# Fitting a nanobody to a helical site on a DUF4296 protein

The target, a DUF4296 domain-containing protein from Cytophagales, poses a problem of mixed chemistry. Its mostly helical site interleaves aromatic and aliphatic side chains with charged ones, so a binder must cover oily surface without stranding polar groups away from water.

Target sequence: MFRNHFQSRWWSLLVSGWLMAACTAPEDERPDKLVPTDQMADILTEVHLAEARVSRMALTSIDSSNIVYKRLENQIIKKYQLDTAVYRKSYIFYSSHPREMETIYQQVTKNLQNIISGKTPKKT

Starting nanobody: QVQLQESGGGLVQAGGSLRLSCVASGRNILYALMVWFRQAPGKERKFVAAILRTVTKYAESVKGRFTISRDNAKNTVHLQMNSLKPEDTAVYYCHSFGPPGGEHYWGKGTQVTVSS

Backbone model:
């Protein structure tokens, strides 16, 4: 079916632009399950704390840092009982919706400020 | 494609100042955790400072001397380094990651050398 090589492959992507622009895989398509903004803020708060935790580990390479970070991120997603795909698609959706993303990150900022003000700086 | 480019390193006397910049392209740093790391010769890479929105964090060894800031219009993060010491000699790296899925980005680094 290689007559499909630019129809099936590129029409899956390009058809998003002509007929299926409203239907599939466009970055703007609302996911079947959208993580609510308040929960997304809690998740992203923990994600940013995981980055800080990785920075405290004396890791020898960028690849080691990525491996450790991905493990921590997966643990956070699992803690919220989410599918990684649901989390990823929700993030992509909010990335193209600046007002909602700003709402999320206002809450992330509050969460991080509360954490910092409630403890002595012990991270270095 | 996301790229981070550091600049502003160089040779400076102890007690002097330098301002590092990290220009991001291909990503908006407004929602990113932006981090400075440094690696001294023969040592492991260490955390220096981080910024997310208005929230900042510093390593104890640089607190009060270094200031991290963000210029949203230029998509740039700065590290103002004052009262520099020979111990601050290192390659300084800019780091960003973007959820989801741990898209980590690193600059090539900029050398800072502090002479006594």
């Amino acid at each position: 079916m290689f007559r499909n090589h630019f129809q099936s492959r590129w029409w899956s992507l390009l058809v998003s632009g002509w007929l299926m622009a409203a239907c599939t895989a466009p970055e703007d398509e609302r996911p079947d399950k959208l993580v609510p903004t308040d929960q997304m803020a809690d998740i992203l708060t923990e994600v940013h704390l995981a980055e800080a935790r990785v920075s405290r580990m004396a890791l020898t390479s960028i690849d080691s840092s990525n491996i450790v970070y991905k493990r921590l991120e997966n643990q956070i997603i699992k803690k919220y009982q989410l599918d990684t795909a649901v989390y990823r698609k929700s993030y992509i959706f909010y990335s193209s919706h600046p007002r909602e993303m700003e709402t999320i990150y206002q809450q992330v900022t509050k969460n991080l400020q509360n954490i910092i003000s409630g403890k002595t700086p012990k991270k270095t | 494609q996301v790229q981070l480019q550091e600049s502003g390193g160089g040779l400076v006397q102890a007690g002097g100042s330098l301002r590092l910049s990290c220009v991001a392209s291909g990503r908006n740093i407004l929602y990113a955790l932006m981090v400075w790391f440094r690696q001294a010769p023969g040592k492991e890479r260490k955390f220096v400072a981080a910024i997310l929105r208005t929230v900042t964090k510093y390593a104890e060894s640089v607190k009060g001397r270094f200031t991290i800031s963000r210029d949203n219009a230029k998509n740039t993060v700065h590290l103002q380094m004052n009262s520099l010491k020979p111990e601050d000699t290192a390659v300084y790296y800019c780091h960003s990651f973007g959820p989801p899925g741990g898209e980590h980005y690193w600059g090539k680094g900029t050398q800072v050398t502090v002479s006594s």

Every structure and outcome here is computed, and nothing has been measured. Numbering runs sequentially along each chain rather than following an antibody scheme. Each mutant makes one edit to the nanobody and is compared with the running best, initially the starting design.

## CDR1 and the target's helices

What happens when Y31G removes an aromatic side chain?

Result: Predicted affinity falls steeply. The binder's Y31 rests against target M101 and Y105, and with glycine the nanobody can no longer be placed reliably. The ring probably anchors this loop, and glycine may also make the backbone floppier.

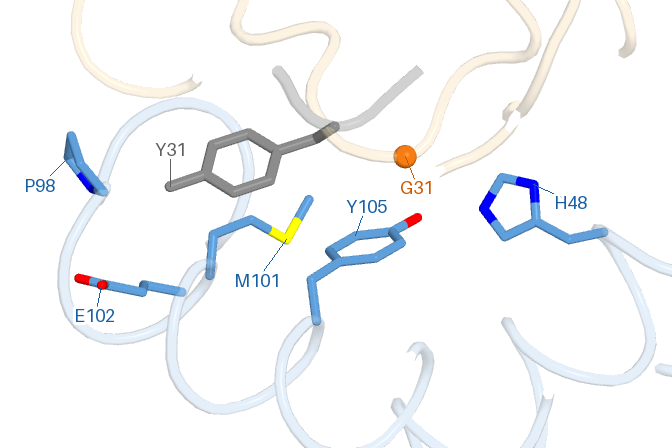
Y31G near target H48, P98, M101, E102 and Y105, with the old side chain gray, the new one orange and target residues blue. Dashes in these pictures mark polar contacts in a single prediction; only those that persist from model to model count as bonds in the text.

How does Y31F, which removes only the hydroxyl, fare?

Result: This mutant is predicted to bind far more weakly. Its position on the target is also uncertain. Phenylalanine could in principle cover target M101 and Y105, so the starting contacts do not explain the loss, but the comparison suggests that the hydroxyl matters.

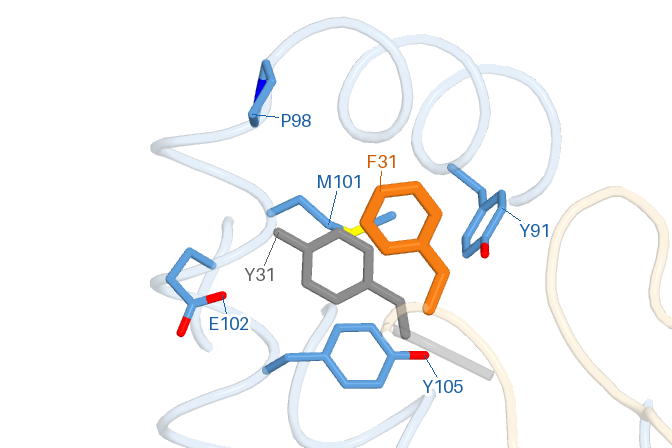
Y31F laid onto the earlier design's pose, with target Y91, P98, M101, E102 and Y105.

What does the larger side chain of L33Y do?

Result: Computed binding goes up, and the mutant becomes the running best. Leucine lies against target E51, while tyrosine reaches A52 as well. The broader ring probably covers this helix more fully, although binder V55 loses touch with target L112.

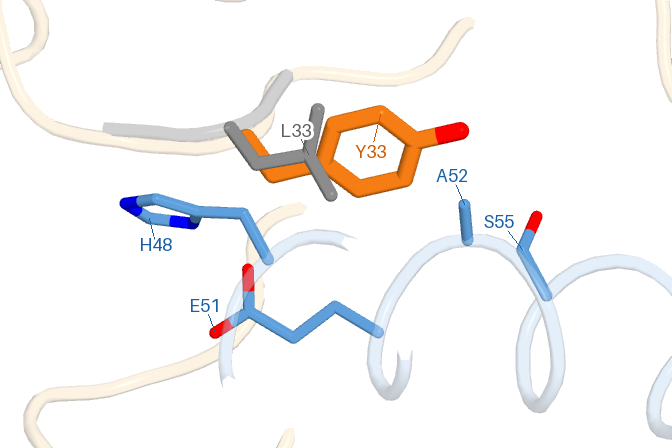
L33Y beside target H48, E51, A52 and S55.

## CDR2 around target R56 and H48

What follows from reversing a charge with K57D?

Result: Predicted affinity rises sharply, and D57 joins Y33 in the running best. Lysine puts a positive charge near target R56, whereas aspartate forms a salt bridge with it. Replacing repulsion with attraction is the likely cause.

The surroundings shift too. Binder F47 settles on target S55, the binder's Y58 backbone hydrogen-bonds to R56, and binder H104 hydrogen-bonds to target N66. The binder gives up its G101 backbone bond to target E73 and its H104 contact with S65.

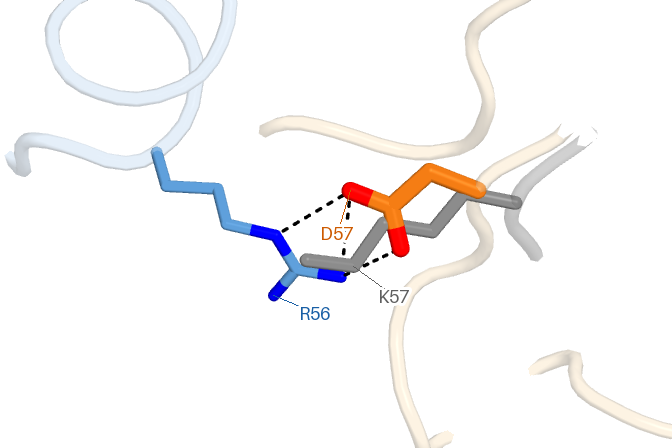
K57D beside target R56.

How does the interface respond to L52F?

Result: The edit is predicted to be very harmful. Leucine sits against target H48, and phenylalanine adds Y105, V108 and L112. Binder R53 and G101 also gain hydrogen bonds, while binder H104 leaves target Y69. These contacts do not account for the drop, though the rigid ring may force a less favorable fit.

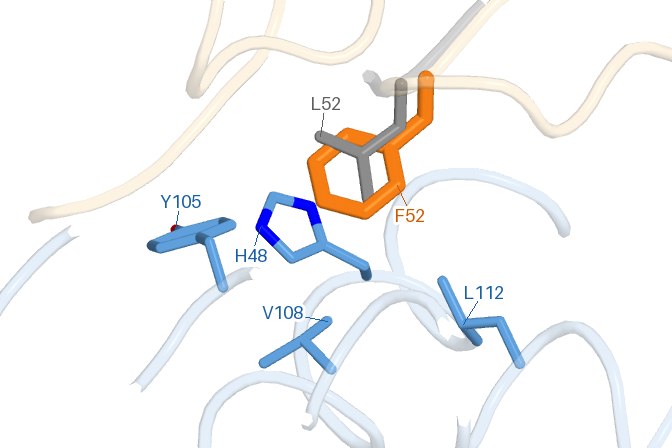
L52F among target H48, Y105, V108 and L112.

## CDR3 at target E51 and Y69

What does enlarging the ring with F97W change?

Result: Computed binding stays about level, and F97 is retained. Both rings lie against target E51, V54 and Y69, and tryptophan adds a hydrogen bond to target S55. That bond may merely replace one to water.

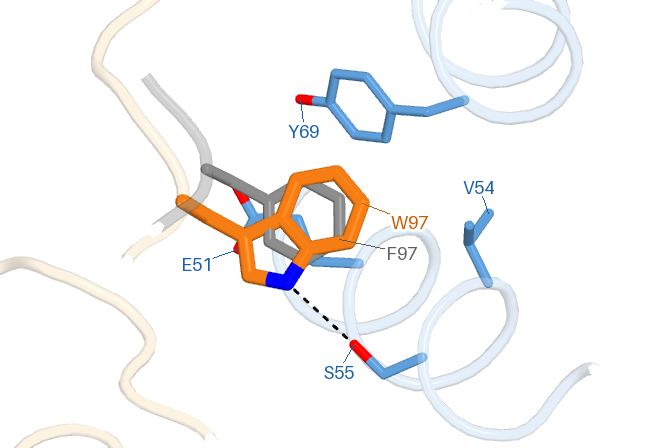
F97W with target E51, V54, S55 and Y69.

## The CDR1 and CDR2 side of the site

What is the effect of a polar side chain, L52N?

Result: The mutant is predicted to bind much more weakly. Where leucine meets target H48, asparagine leaves the nanobody without a dependable placement. An amide probably suits the largely nonpolar surroundings poorly. Together with L52F, this suggests that both shape and hydrophobicity matter.

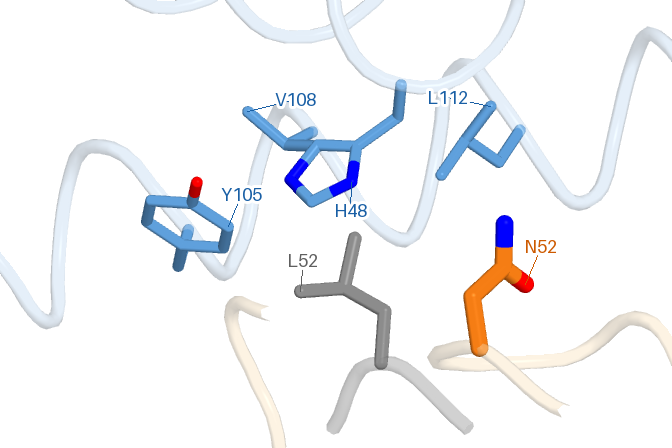
L52N near target H48, Y105, V108 and L112.

How does Y31G behave alongside Y33 and D57?

Result: Predicted affinity again plunges. In the running best, Y31 hydrogen-bonds to target E102 as well as covering M101 and Y105, and the glycine mutant cannot be positioned with confidence. That hydrogen bond offers a plausible reason why phenylalanine could not stand in for tyrosine earlier.

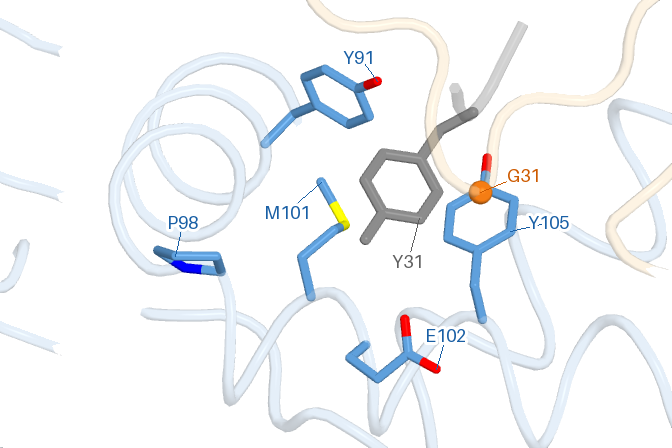
Y31G near target Y91, P98, M101, E102 and Y105.

What happens when D57I swaps a charge for a hydrophobic group?

Result: Computed binding goes down a long way. Isoleucine touches target I116, but the salt bridge to R56 disappears, along with the binder's Y58 backbone bond to R56 and its H104 contact with Y69. New contacts from binder R53, G98 and P99 apparently cannot make up for leaving the arginine unpaired.

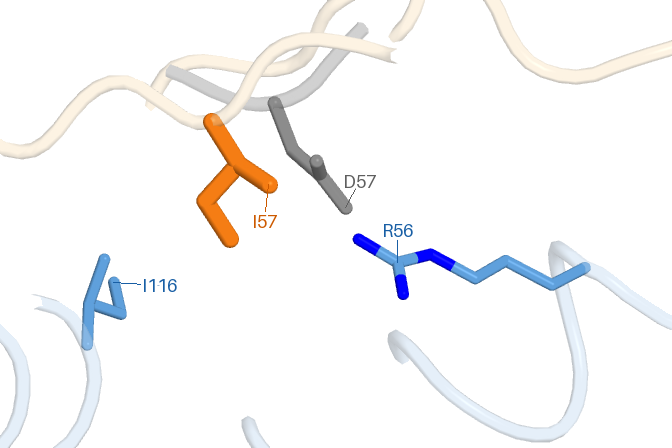
D57I with target R56 and I116.

## Around the rim

What does H104L do in CDR3?

Result: It is predicted to be harmless, with no clear gain, so H104 stays. Histidine hydrogen-bonds to target N66 and lies against N66 and Y69, while leucine keeps only the packing on N66. The missing interactions seem to contribute little on balance.

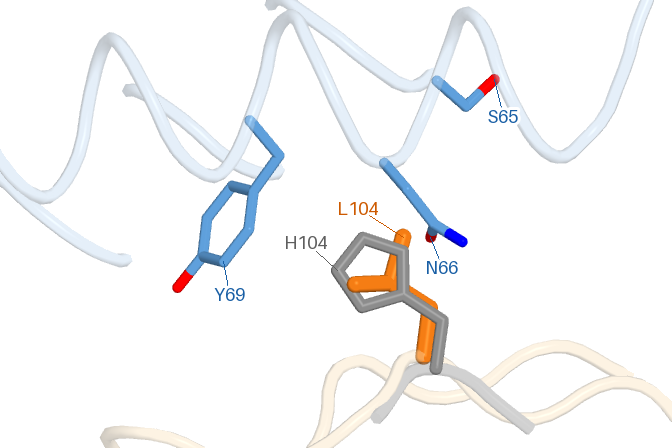
H104L beside target S65, N66 and Y69.

Does the choice of positive residue matter in R27K?

Result: Predicted affinity is essentially unchanged, and the edit is not kept. This CDR1 arginine only grazes target Y91, and lysine finds no lasting partner. The position probably has little to lose.

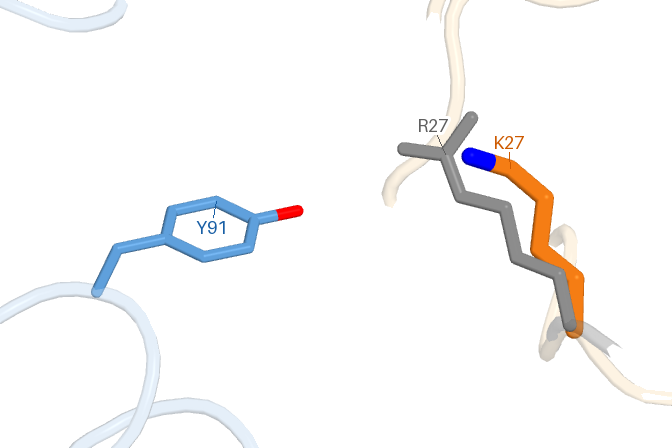
R27K near target Y91.

What comes of the extra carbon in V55I?

Result: The mutant is predicted to bind about as tightly, and valine remains. The binder's CDR2 valine touches target L112, and isoleucine extends to T109 and Q113. Covering those polar neighbors may offer little hydrophobic benefit.

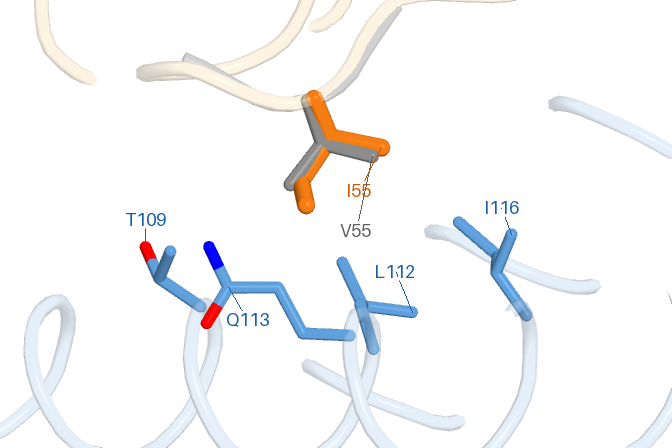
V55I against target T109, L112, Q113 and I116.

## The CDR3 patch at position 97

What does a flexible chain do in F97M?

Result: The edit is expected to hurt binding. Methionine keeps target Y69 but loses E51 and V54. Binder H104 also gives up its bond to N66 and its contact with Y69, while reaching target I62, and the binder's G101 backbone bonds to E73. A slender chain probably fills this space less well than a flat ring.

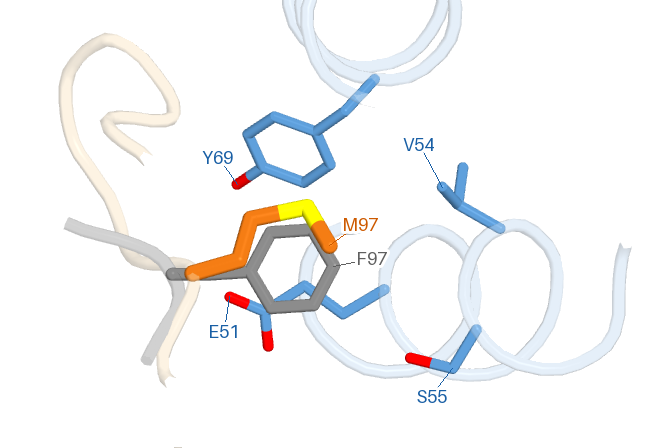
F97M with target E51, V54, S55 and Y69.

And what about shortening it to a methyl group, F97A?

Result: Predicted affinity falls. Alanine retains target E51 but cannot reach V54 or Y69, and binder H104 also leaves Y69. Binder P99 gains target L44 and H48, and G101 bonds to E73, but these adjustments seem insufficient to replace the ring.

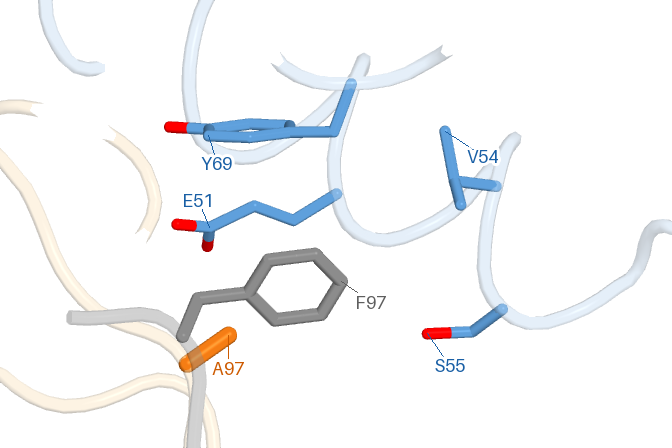
F97A with target E51, V54, S55 and Y69.

## Positions along CDR2

How does T54I, a move from polar to nonpolar, turn out?

Result: Computed binding barely moves, so threonine stays. It only brushes target T109 and Q113, whereas isoleucine sits against T109. Binder F97 meanwhile loses target V54, so a small gain may be offset elsewhere.

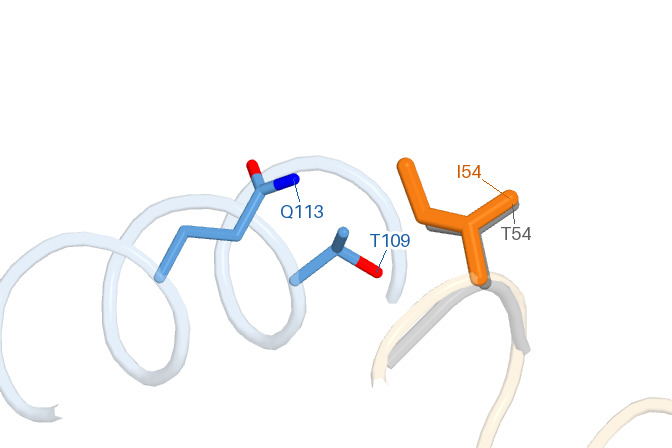
T54I beside target T109 and Q113.

What happens with the small, neutral side chain of D57S?

Result: This mutant is predicted to bind more weakly. The salt bridge with target R56 dwindles to a glancing contact, though binder R53 gains a hydrogen bond to T109 and binder P99 meets L44 and V47. Serine costs less than isoleucine, perhaps because it is polar and spares the neighboring Y58 backbone bond. Lysine, isoleucine and serine all trail aspartate, which points to the negative charge.

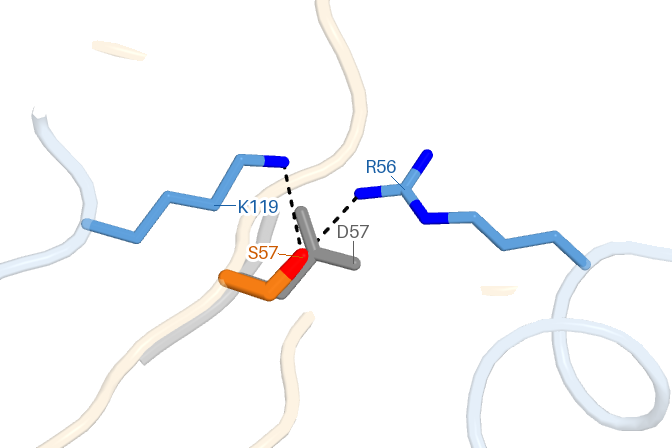
D57S with target R56 and K119.

What does removing a hydroxyl do in Y58F?

Result: The edit is expected neither to help nor to hurt binding, and it is not adopted. Binder residue 58 hydrogen-bonds to target R56 through its backbone, which phenylalanine does equally well. Unlike at position 31, the hydroxyl appears dispensable.

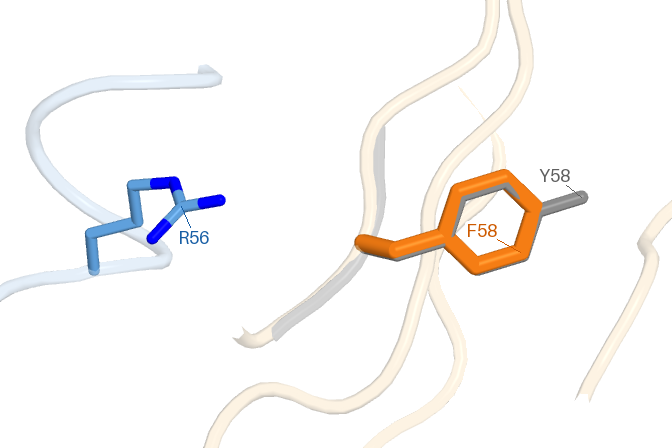
Y58F beside target R56.

## The CDR3 side chain and backbone

What follows when F97G leaves no side chain?

Result: Computed binding goes down, and F97 is kept. Glycine scarcely reaches target E51 and loses V54 and Y69. Hydrogen bonds appear from binder R53 to target T109, and from the binder's G98 and G101 backbones to E51 and E73, but they apparently do not repay the lost packing. Of the replacements tried here, only aromatic tryptophan matches phenylalanine.

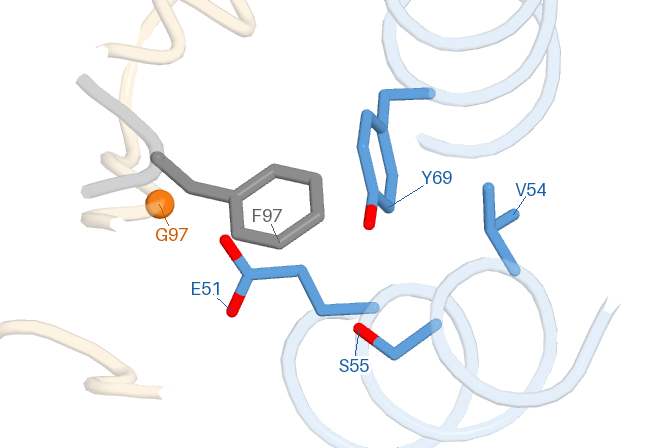
F97G with target E51, V54, S55 and Y69.

## What the target wants

The best design overall carries L33Y + K57D. It is predicted to bind far more tightly than the starting nanobody, with a confidently modelled interface.

Final nanobody: QVQLQESGGGLVQAGGSLRLSCVASGRNILYAYMVWFRQAPGKERKFVAAILRTVTDYAESVKGRFTISRDNAKNTVHLQMNSLKPEDTAVYYCHSFGPPGGEHYWGKGTQVTVSS

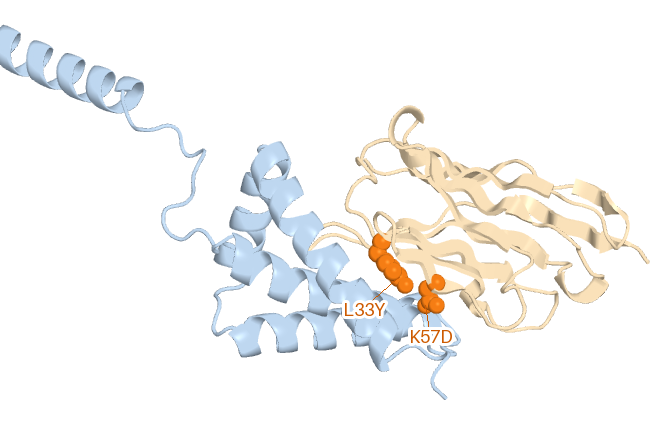
The final complex, with the target pale blue, the binder pale orange and the side chains changed by L33Y + K57D as orange spheres.

The predictions favor aspartate at binder position 57 to pair with target R56. They favor tyrosine at 31, covering target M101 and Y105 and bonding to E102, and tyrosine over leucine at 33, against target E51 and A52. Position 52 does best with leucine beside target H48, and 97 with an aromatic ring across target E51, V54 and Y69.

Binder positions 27, 54, 55, 58 and 104 tolerate the replacements tried. The binder's R53 salt bridge to target E102 and the packing of its F37, F47, P100 and W106 belong to the modelled interface, but their importance is untested.

The predictions argue against a positive or neutral residue at 57, loss of the ring or hydroxyl at 31, a bulky ring or polar amide at 52, and a nonaromatic residue at 97. Extra contacts alone do not raise predicted affinity here, and matching charge and shape appears to count for more.